Interviewer: The target is a putative tail protein from a viral metagenome.

Target sequence: MASTLAQIRAGIATRLRTITGLRAYPYPVDNIAEVPAVVVATLSGDFLPVYSGAGWSGEARLVLLTGEATSEESWAALDVFLQAQGASSINAAFDGDTSLGLTDVSASIIRFENAGRREVGDPPTFLVGADFILRIEQGG

Starting binder: MSPEEILEEALRMVERMDDLEAGEYIIGKFLQENFSPDDHDPADAIFVAAMDALEERLARLRRAS

This is the structural model for those sequences.
């Protein structure tokens, strides 16, 4: 039975939770009480041709928030999460296990974007963060 | 609420939904309000169950149109 999008979201959050001190949500949330945190925001994808196994490939946008932009600790934490390797590297969290705990999925981080200060919430506040783009392939 | 009651309410909310992205937001917010961030296992299980139900509902609506 093919994995659902919700199972994929949950698998992504589970991989991210392997990073100590990072809270992960498989769904967008309005108010994040504790930072650092990451949410699985948008998913997008293309369906594969029938002759290649009738699957899809696509991307998930992971939104990391480390804290208030006025805090040096928020900026220092961002740099650690952005590293390609290390115990707190978001990229490395998927290098060790690309399956998301599923039998028909493979996922890996391909880039980060918009690292730095961002306006978040209603009313808006300035936080530090980055977007990570996770490439997902589902076949089956 | 107990996790069982939270699941039942989430499934009831799904029966009024007609959009997957809106459902993700509404269900996610409901779970955030009902579980500690540390209780992620039951929250994730309910999210998956509710969203799977929503996907099935949306498929039914498309077939009926």
């Amino acid at each position: 039975m093919a994995s659902t999008l919700a199972q994929i979201r949950a698998g992504i959050a589970t991989r991210l939770r392997t990073i100590t001190g990072l809270r992960a949500y498989p769904y967008p949330v309005d108010n994040i009480a504790e930072v650092p945190a990451v949410v699985v925001a948008t998913l997008s994808g293309d369906f594969l041709p029938v002759y290649s196994g009738a699957g899809w490939s696509g991307e998930a946008r992971l939104v990391l928030l480390t804290g208030e932009a006025t805090s040096e600790e928020s900026w220092a934490a961002l740099d650690v999460f952005l590293q390609a390797q290390g115990a707190s590297s978001i990229n490395a969290a998927f290098d060790g296990d690309t399956s998301l705990g599923l039998t028909d999925v493979s996922a890996s981080i391909i880039r980060f974007e918009n690292a730095g200060r961002r306006e978040v919430g209603d009313p808006p506040t300035f936080l530090v963060g980055a977007d990570f783009i996770l490439r997902i392939e589902q076949g089956g | 609420m107990s996790p069982e009651e939270i699941l039942e309410e989430a499934l009831r909310m799904v029966e009024r939904m007609d959009d997957l992205e809106a459902g993700e937001y509404i269900i996610g917010k409901f779970l955030q309000e009902n579980f500690s961030p540390d209780d992620h296992d039951p929250a994730d299980a309910i999210f998956v169950a509710a969203m799977d139900a929503l996907e099935e509902r949306l498929a039914r609506l498309r077939r009926a149109s």

Designer: All structures and binding outcomes here are computed, not measured.

Interviewer: The first mutant carries Gln32Leu, Asp39Glu and His40Ser. What do the old residues touch?

Designer: Gln32 rests on target Val29 and hydrogen-bonds to the target's Asn31 backbone. His40 meets target Arg17, while Asp39 has no steady partner. The combination is computed to be favorable and becomes the reference, our best design so far. Leu32 trades the hydrogen bond for contact with target Tyr25 and keeps Val29, while Ser40 still meets Arg17. Leucine plausibly suits that nonpolar patch, though the three swaps share the credit.

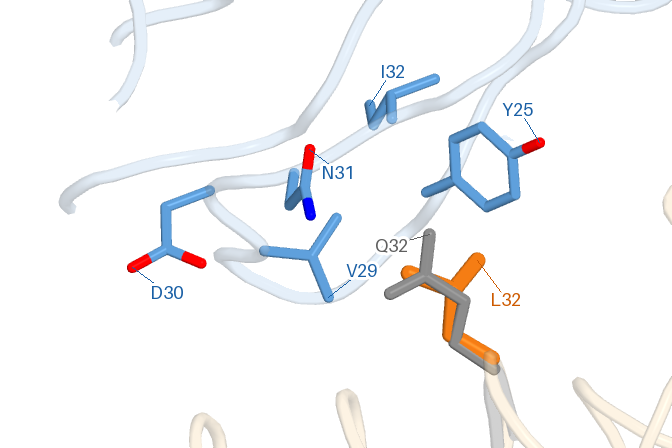
Gln32Leu near target Tyr25, Val29 and Asn31, with the old side chain gray, the new one orange and the target blue. The close-ups each come from a single predicted structure, whose polar contacts are dashed; the discussion ignores those that don't recur across predictions.

Interviewer: What about Tyr25Trp, Leu32Phe and Ala43Thr?

Designer: The binder's Tyr25 lies against target Asp30 and hydrogen-bonds to it. Leu32 covers the patch just described, and Ala43 grazes target Tyr27. This mutant is computed to be strongly unfavorable, with no reliable placement on the target, so the reference stays. Losing the tyrosine hydroxyl or crowding the patch could be responsible.

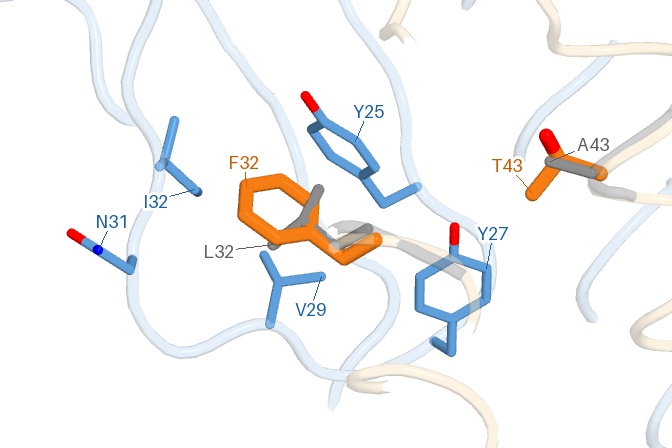
Leu32Phe and Ala43Thr beside target Tyr25, Tyr27 and Val29.

Interviewer: And Leu31Thr, Asp44Gln and Phe47Asn?

Designer: Leu31 leans on target Tyr27. Asp44 forms a salt bridge with target Arg17 and touches Pro26, while Phe47 nestles among target Ala6, Arg9, Pro26 and Tyr27. The set is computed to be very unfavorable and is dropped. No clear binding mode emerges, perhaps because a charge pair and much nonpolar surface vanish together.

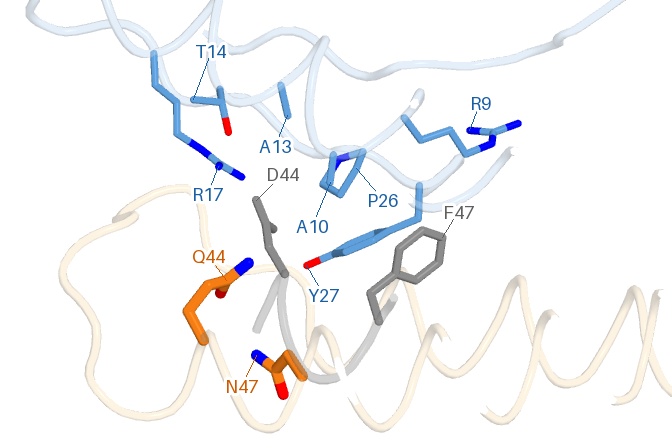
Phe47Asn and Asp44Gln overlaid on the reference pose, near target Arg9, Arg17, Pro26 and Tyr27.

Interviewer: How do Tyr25Asn, Gly28Tyr and Asp44Trp fare?

Designer: Binder Tyr25 and Asp44 hold target Asp30 and Arg17 respectively, and Gly28 just brushes target Tyr27 and Val29. Computed to be heavily unfavorable, the mutant leaves the reference unchanged. Its position is uncertain, but tryptophan cannot replace a salt bridge, and there may be little room where the glycine sits.

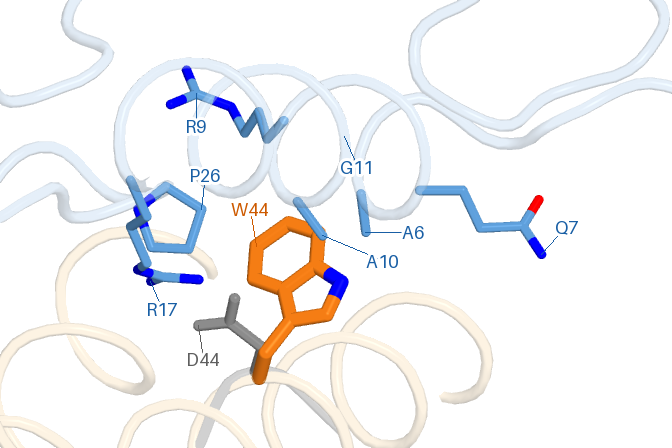
Asp44Trp superimposed on the reference pose, by target Ala10, Arg17 and Pro26.

Interviewer: Take Gly28Val, Asp44Tyr and Glu55Leu.

Designer: Gly28 skims the target's loop, Asp44 pairs with its Arg17, and Glu55 lightly touches its Thr4, Leu5 and Ala6. These swaps are computed to be sharply unfavorable, yield no dependable complex and are discarded. The lost charge at 44 is again a suspect, as is valine's branching at 28.

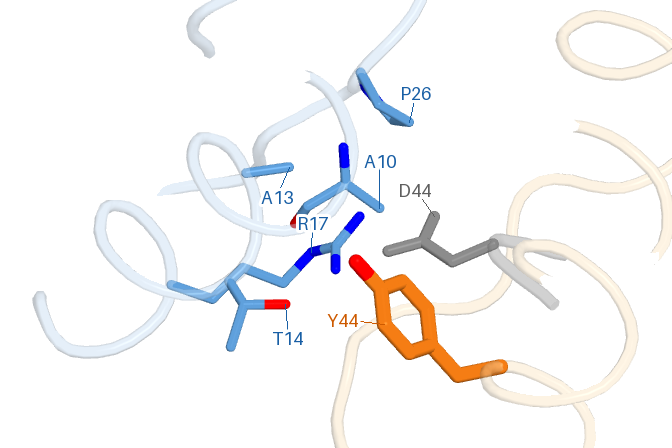
Asp44Tyr in the reference pose, near target Thr14, Arg17 and Pro26.

Interviewer: What happens with Ile6Val, Lys29Arg and Asp52Asn?

Designer: Ile6 makes no lasting target contact, and Lys29 only grazes target Val29 in this reference. Asp52 sits against target Thr4 and hydrogen-bonds to it. The mutant is computed to be favorable and takes over as the reference. Arg29 forms a salt bridge with target Asp30 and touches Asn31, Asn52 keeps both interactions with Thr4, and Val6 has no steady partner. Arginine's reach may help, though its contribution is not isolated.

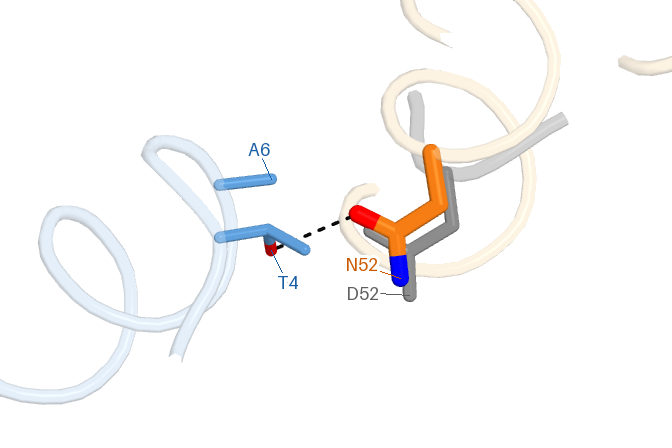
Asp52Asn beside target Thr4 and Ala6.

Interviewer: And Glu24Trp, Arg29Val and Glu55Phe?

Designer: Glu24 forms a salt bridge with target Arg9 and touches Pro28. Arg29 pairs with target Asp30, and Glu55 is at the fringe near target Thr4. The result is computed to be markedly unfavorable, so we keep the reference. The binder finds no convincing position, possibly because two salt bridges go at once.

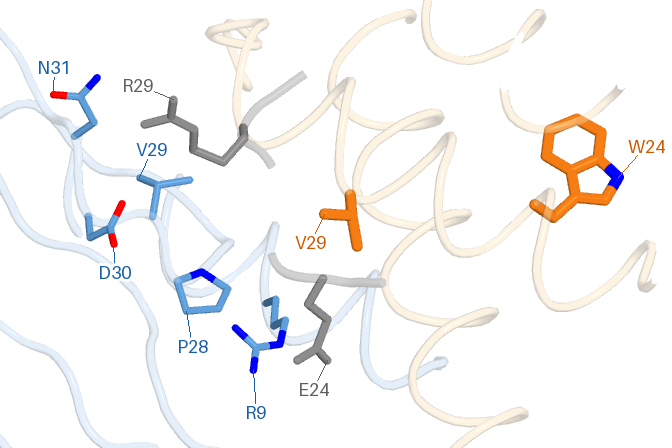
Arg29Val and Glu24Trp laid over the reference pose, near target Arg9, Pro28 and Asp30.

Interviewer: Where do Pro42Val, Ala43His and Glu55Ala lead?

Designer: Pro42 has no steady partner, Ala43 hardly reaches target Tyr27, and Glu55 skims target Thr4 through Ala6. This trio is computed to be favorable and becomes the reference. His43 lies against target Pro26 and Tyr27 and hydrogen-bonds to the tyrosine, while Val42 and Ala55 make no lasting contact. Elsewhere, Glu24 shifts from target Pro28 to Tyr27, the Gly28 backbone hydrogen-bonds to Tyr27, and Asp44 gains target Ala10. Arg29 loses its contacts. A closer fit around Tyr27 may outweigh that loss.

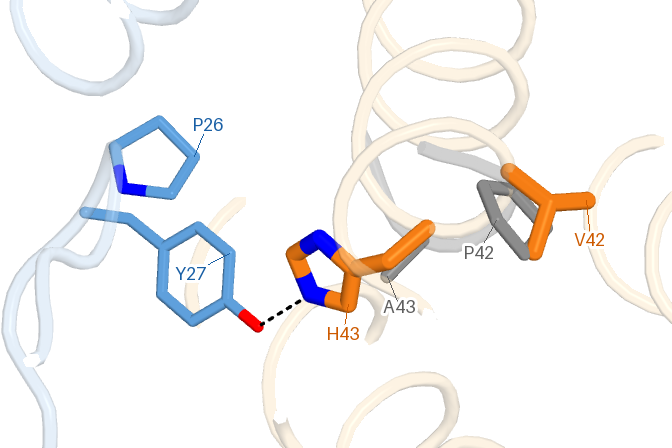
Ala43His and Pro42Val with target Pro26 and Tyr27.

Interviewer: How about Glu24Tyr, Asp44Pro and Phe47Leu?

Designer: Glu24 and Asp44 pair with target Arg9 and Arg17 respectively, and Phe47 fills its site beside target Pro26. The swaps are computed to be severely unfavorable and are not kept. With no trustworthy complex I can only infer causes: both acids are gone, leucine is smaller than phenylalanine, and proline may distort the helix.

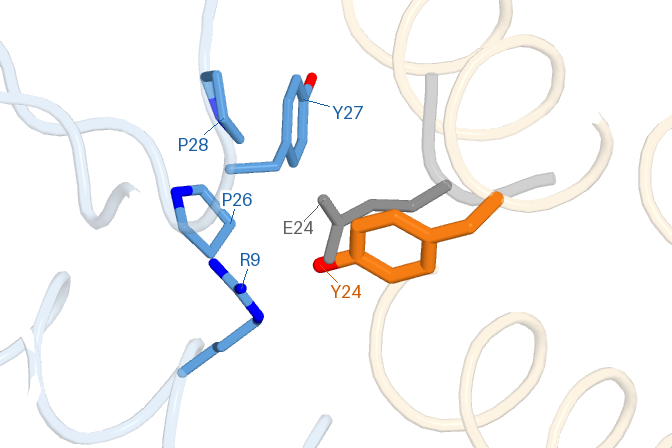
Glu24Tyr overlaid on the reference pose, by target Arg9, Tyr27 and Pro28.

Interviewer: What of Met17Ser, Ala22Glu and His43Ser?

Designer: Met17 and Ala22 have no steady target contacts, whereas His43 engages target Pro26 and Tyr27. This mutant is computed to be strongly unfavorable, and the reference stands. Ser43 scarcely reaches Tyr27, and binder Glu24, Gly28 and Leu32 all lose their contacts with that ring. Ser17 and Glu22 gain no partners. Histidine may therefore support the whole arrangement, although the other swaps could disturb the binder's fold.

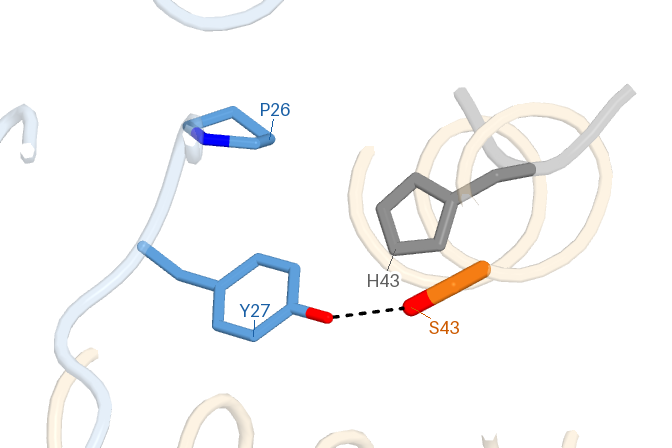
His43Ser next to target Pro26 and Tyr27.

Interviewer: Consider Glu24Gln, Gly28Lys and Phe47Ile.

Designer: All three old residues touch target Tyr27, Gly28 through its backbone, and Glu24 also pairs with target Arg9. Together the swaps are computed to be very unfavorable, so none is retained. The binding mode is unresolved. Glutamine lacks the charge, lysine may crowd Tyr27, and isoleucine offers no flat ring.

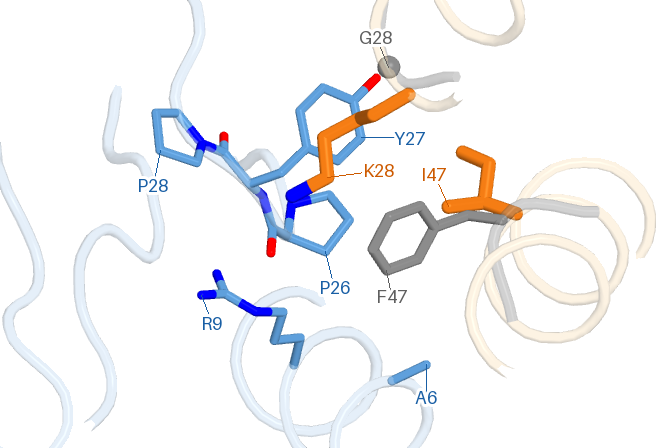
Phe47Ile and Gly28Lys in the reference pose, near target Ala6, Arg9 and Tyr27.

Interviewer: And Tyr25Asn, Leu32Tyr and Phe47Gln?

Designer: Binder Tyr25 bonds to target Asp30. Leu32 now spans target Tyr25, Tyr27 and Val29, and Phe47 lies between target Ala6 and Tyr27. The outcome is computed to be deeply unfavorable, with no settled placement, and the reference holds. Two large rings give way to amides, which probably cover the surface poorly, and tyrosine may be too bulky at 32.

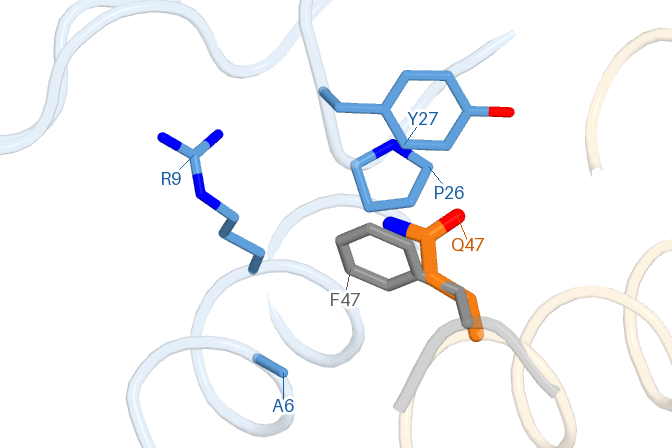
Phe47Gln superimposed on the reference pose, among target Ala6, Arg9, Pro26 and Tyr27.

Interviewer: What do Tyr25Val, Phe47Leu and Asn52Gln do?

Designer: They replace the binder's partners for target Asp30, the site around Pro26, and Thr4, respectively. The mutant is computed to be heavily unfavorable and is set aside. No credible complex appears. Valine cannot make the side-chain hydrogen bond, leucine may underfill the site, and glutamine may overreach Thr4.

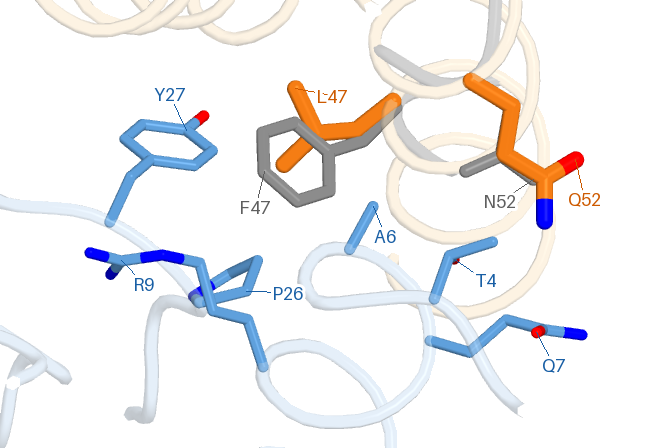
Phe47Leu and Asn52Gln laid over the reference pose, near target Thr4, Ala6 and Pro26.

Interviewer: How do Leu7Ala, Tyr25His and Leu31Val turn out?

Designer: Leu7 has no steady target partner, binder Tyr25 holds target Asp30, and Leu31 now only brushes target Tyr27. These are computed to be sharply unfavorable, leaving the reference in place. The docking is uncertain. Histidine may be too short to reach Asp30, or trimming two leucines may weaken the binder's core.

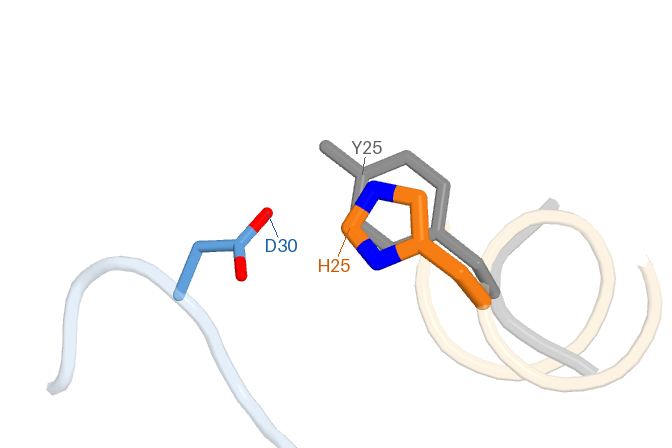
Tyr25His with target Asp30.

Interviewer: What about Glu24Ser, Pro37Glu and Met51Phe?

Designer: Glu24 pairs with target Arg9, Pro37 rests on target Arg23, and Met51 covers target Ala6. The combination is computed to be markedly unfavorable and is not adopted. Glutamate could in principle pair with Arg23, but no reliable structure supports that. The lost salt bridge, a looser loop or crowding at Ala6 could each contribute.

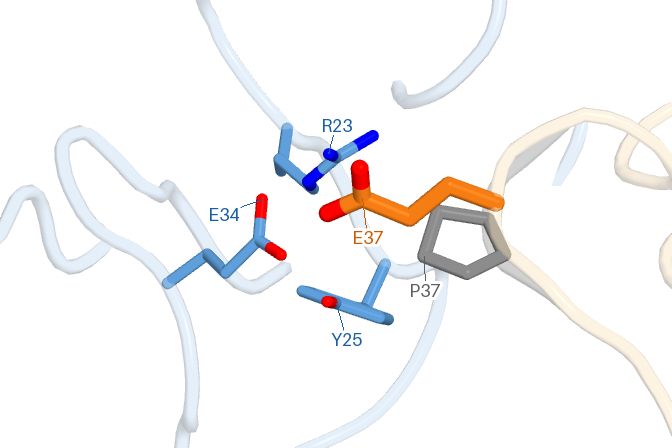
Pro37Glu in the reference pose, near target Arg23, Tyr25 and Glu34.

Interviewer: And Leu31Ala, Asp38Met and Phe47Met?

Designer: Leu31 and Asp38 make only glancing contact with target Tyr27 and Arg23 respectively, while Phe47 is well surrounded by the target. This mutant is computed to be severely unfavorable, with no clear pose, so the reference remains. Flexible methionine may be a poor substitute for the ring, though the smaller residue at 31 could also matter.

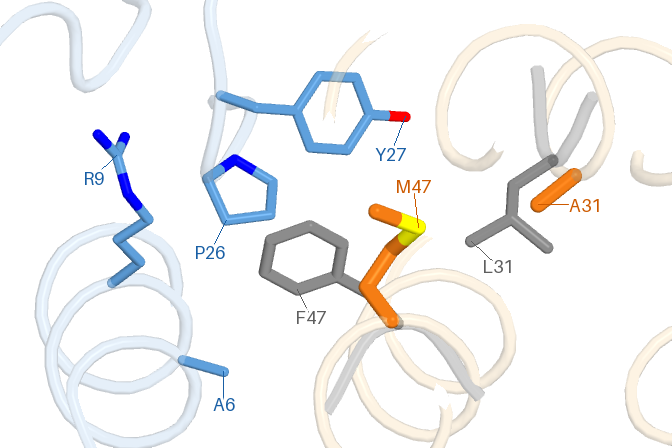
Phe47Met and Leu31Ala overlaid on the reference pose, by target Ala6, Arg9, Pro26 and Tyr27.

Interviewer: Which design is best overall?

Designer: The one carrying Gln32Leu, Asp39Glu, His40Ser, Ile6Val, Lys29Arg, Asp52Asn, Pro42Val, Ala43His and Glu55Ala. It is computed to be far more favorable than the start, with a confidently predicted interface.

Its sequence: MSPEEVLEEALRMVERMDDLEAGEYIIGRFLLENFSPDESDVHDAIFVAAMNALAERLARLRRAS

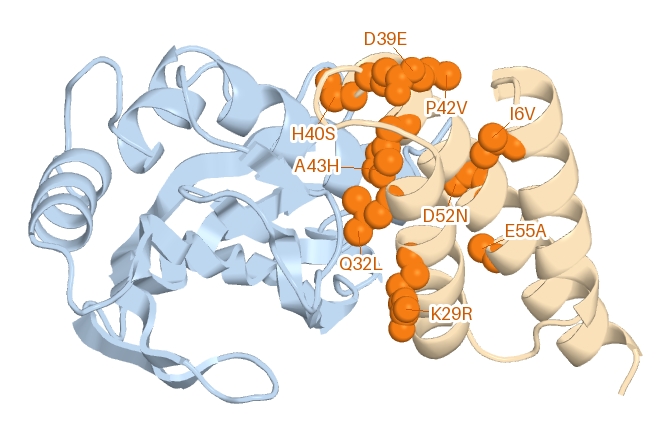
The whole final complex, with the target pale blue, the binder pale orange and side chains that differ from the start as orange spheres.

Interviewer: So what does this target want from a binder?

Designer: The predictions favor a close fit around the target's loop from Pro26 to Asp30. That means phenylalanine at binder position 47, a histidine at 43 to cover and hydrogen-bond to target Tyr27, leucine at 32, and glycine at 28 so the backbone can approach. They also favor acids at 24 and 44 for target Arg9 and Arg17, and tyrosine at 25 for target Asp30. At the edges, Val48 and Met51 cover target Ala6, Asn52 bonds to target Thr4, and Pro37 and Ser40 meet target Arg23 and Arg17.

Swaps always come in groups, so each preference is an inference. Still, the predictions argue against removing those two acids, replacing the rings at 25, 43 or 47, shrinking Leu31, or adding bulk at 28 and 32.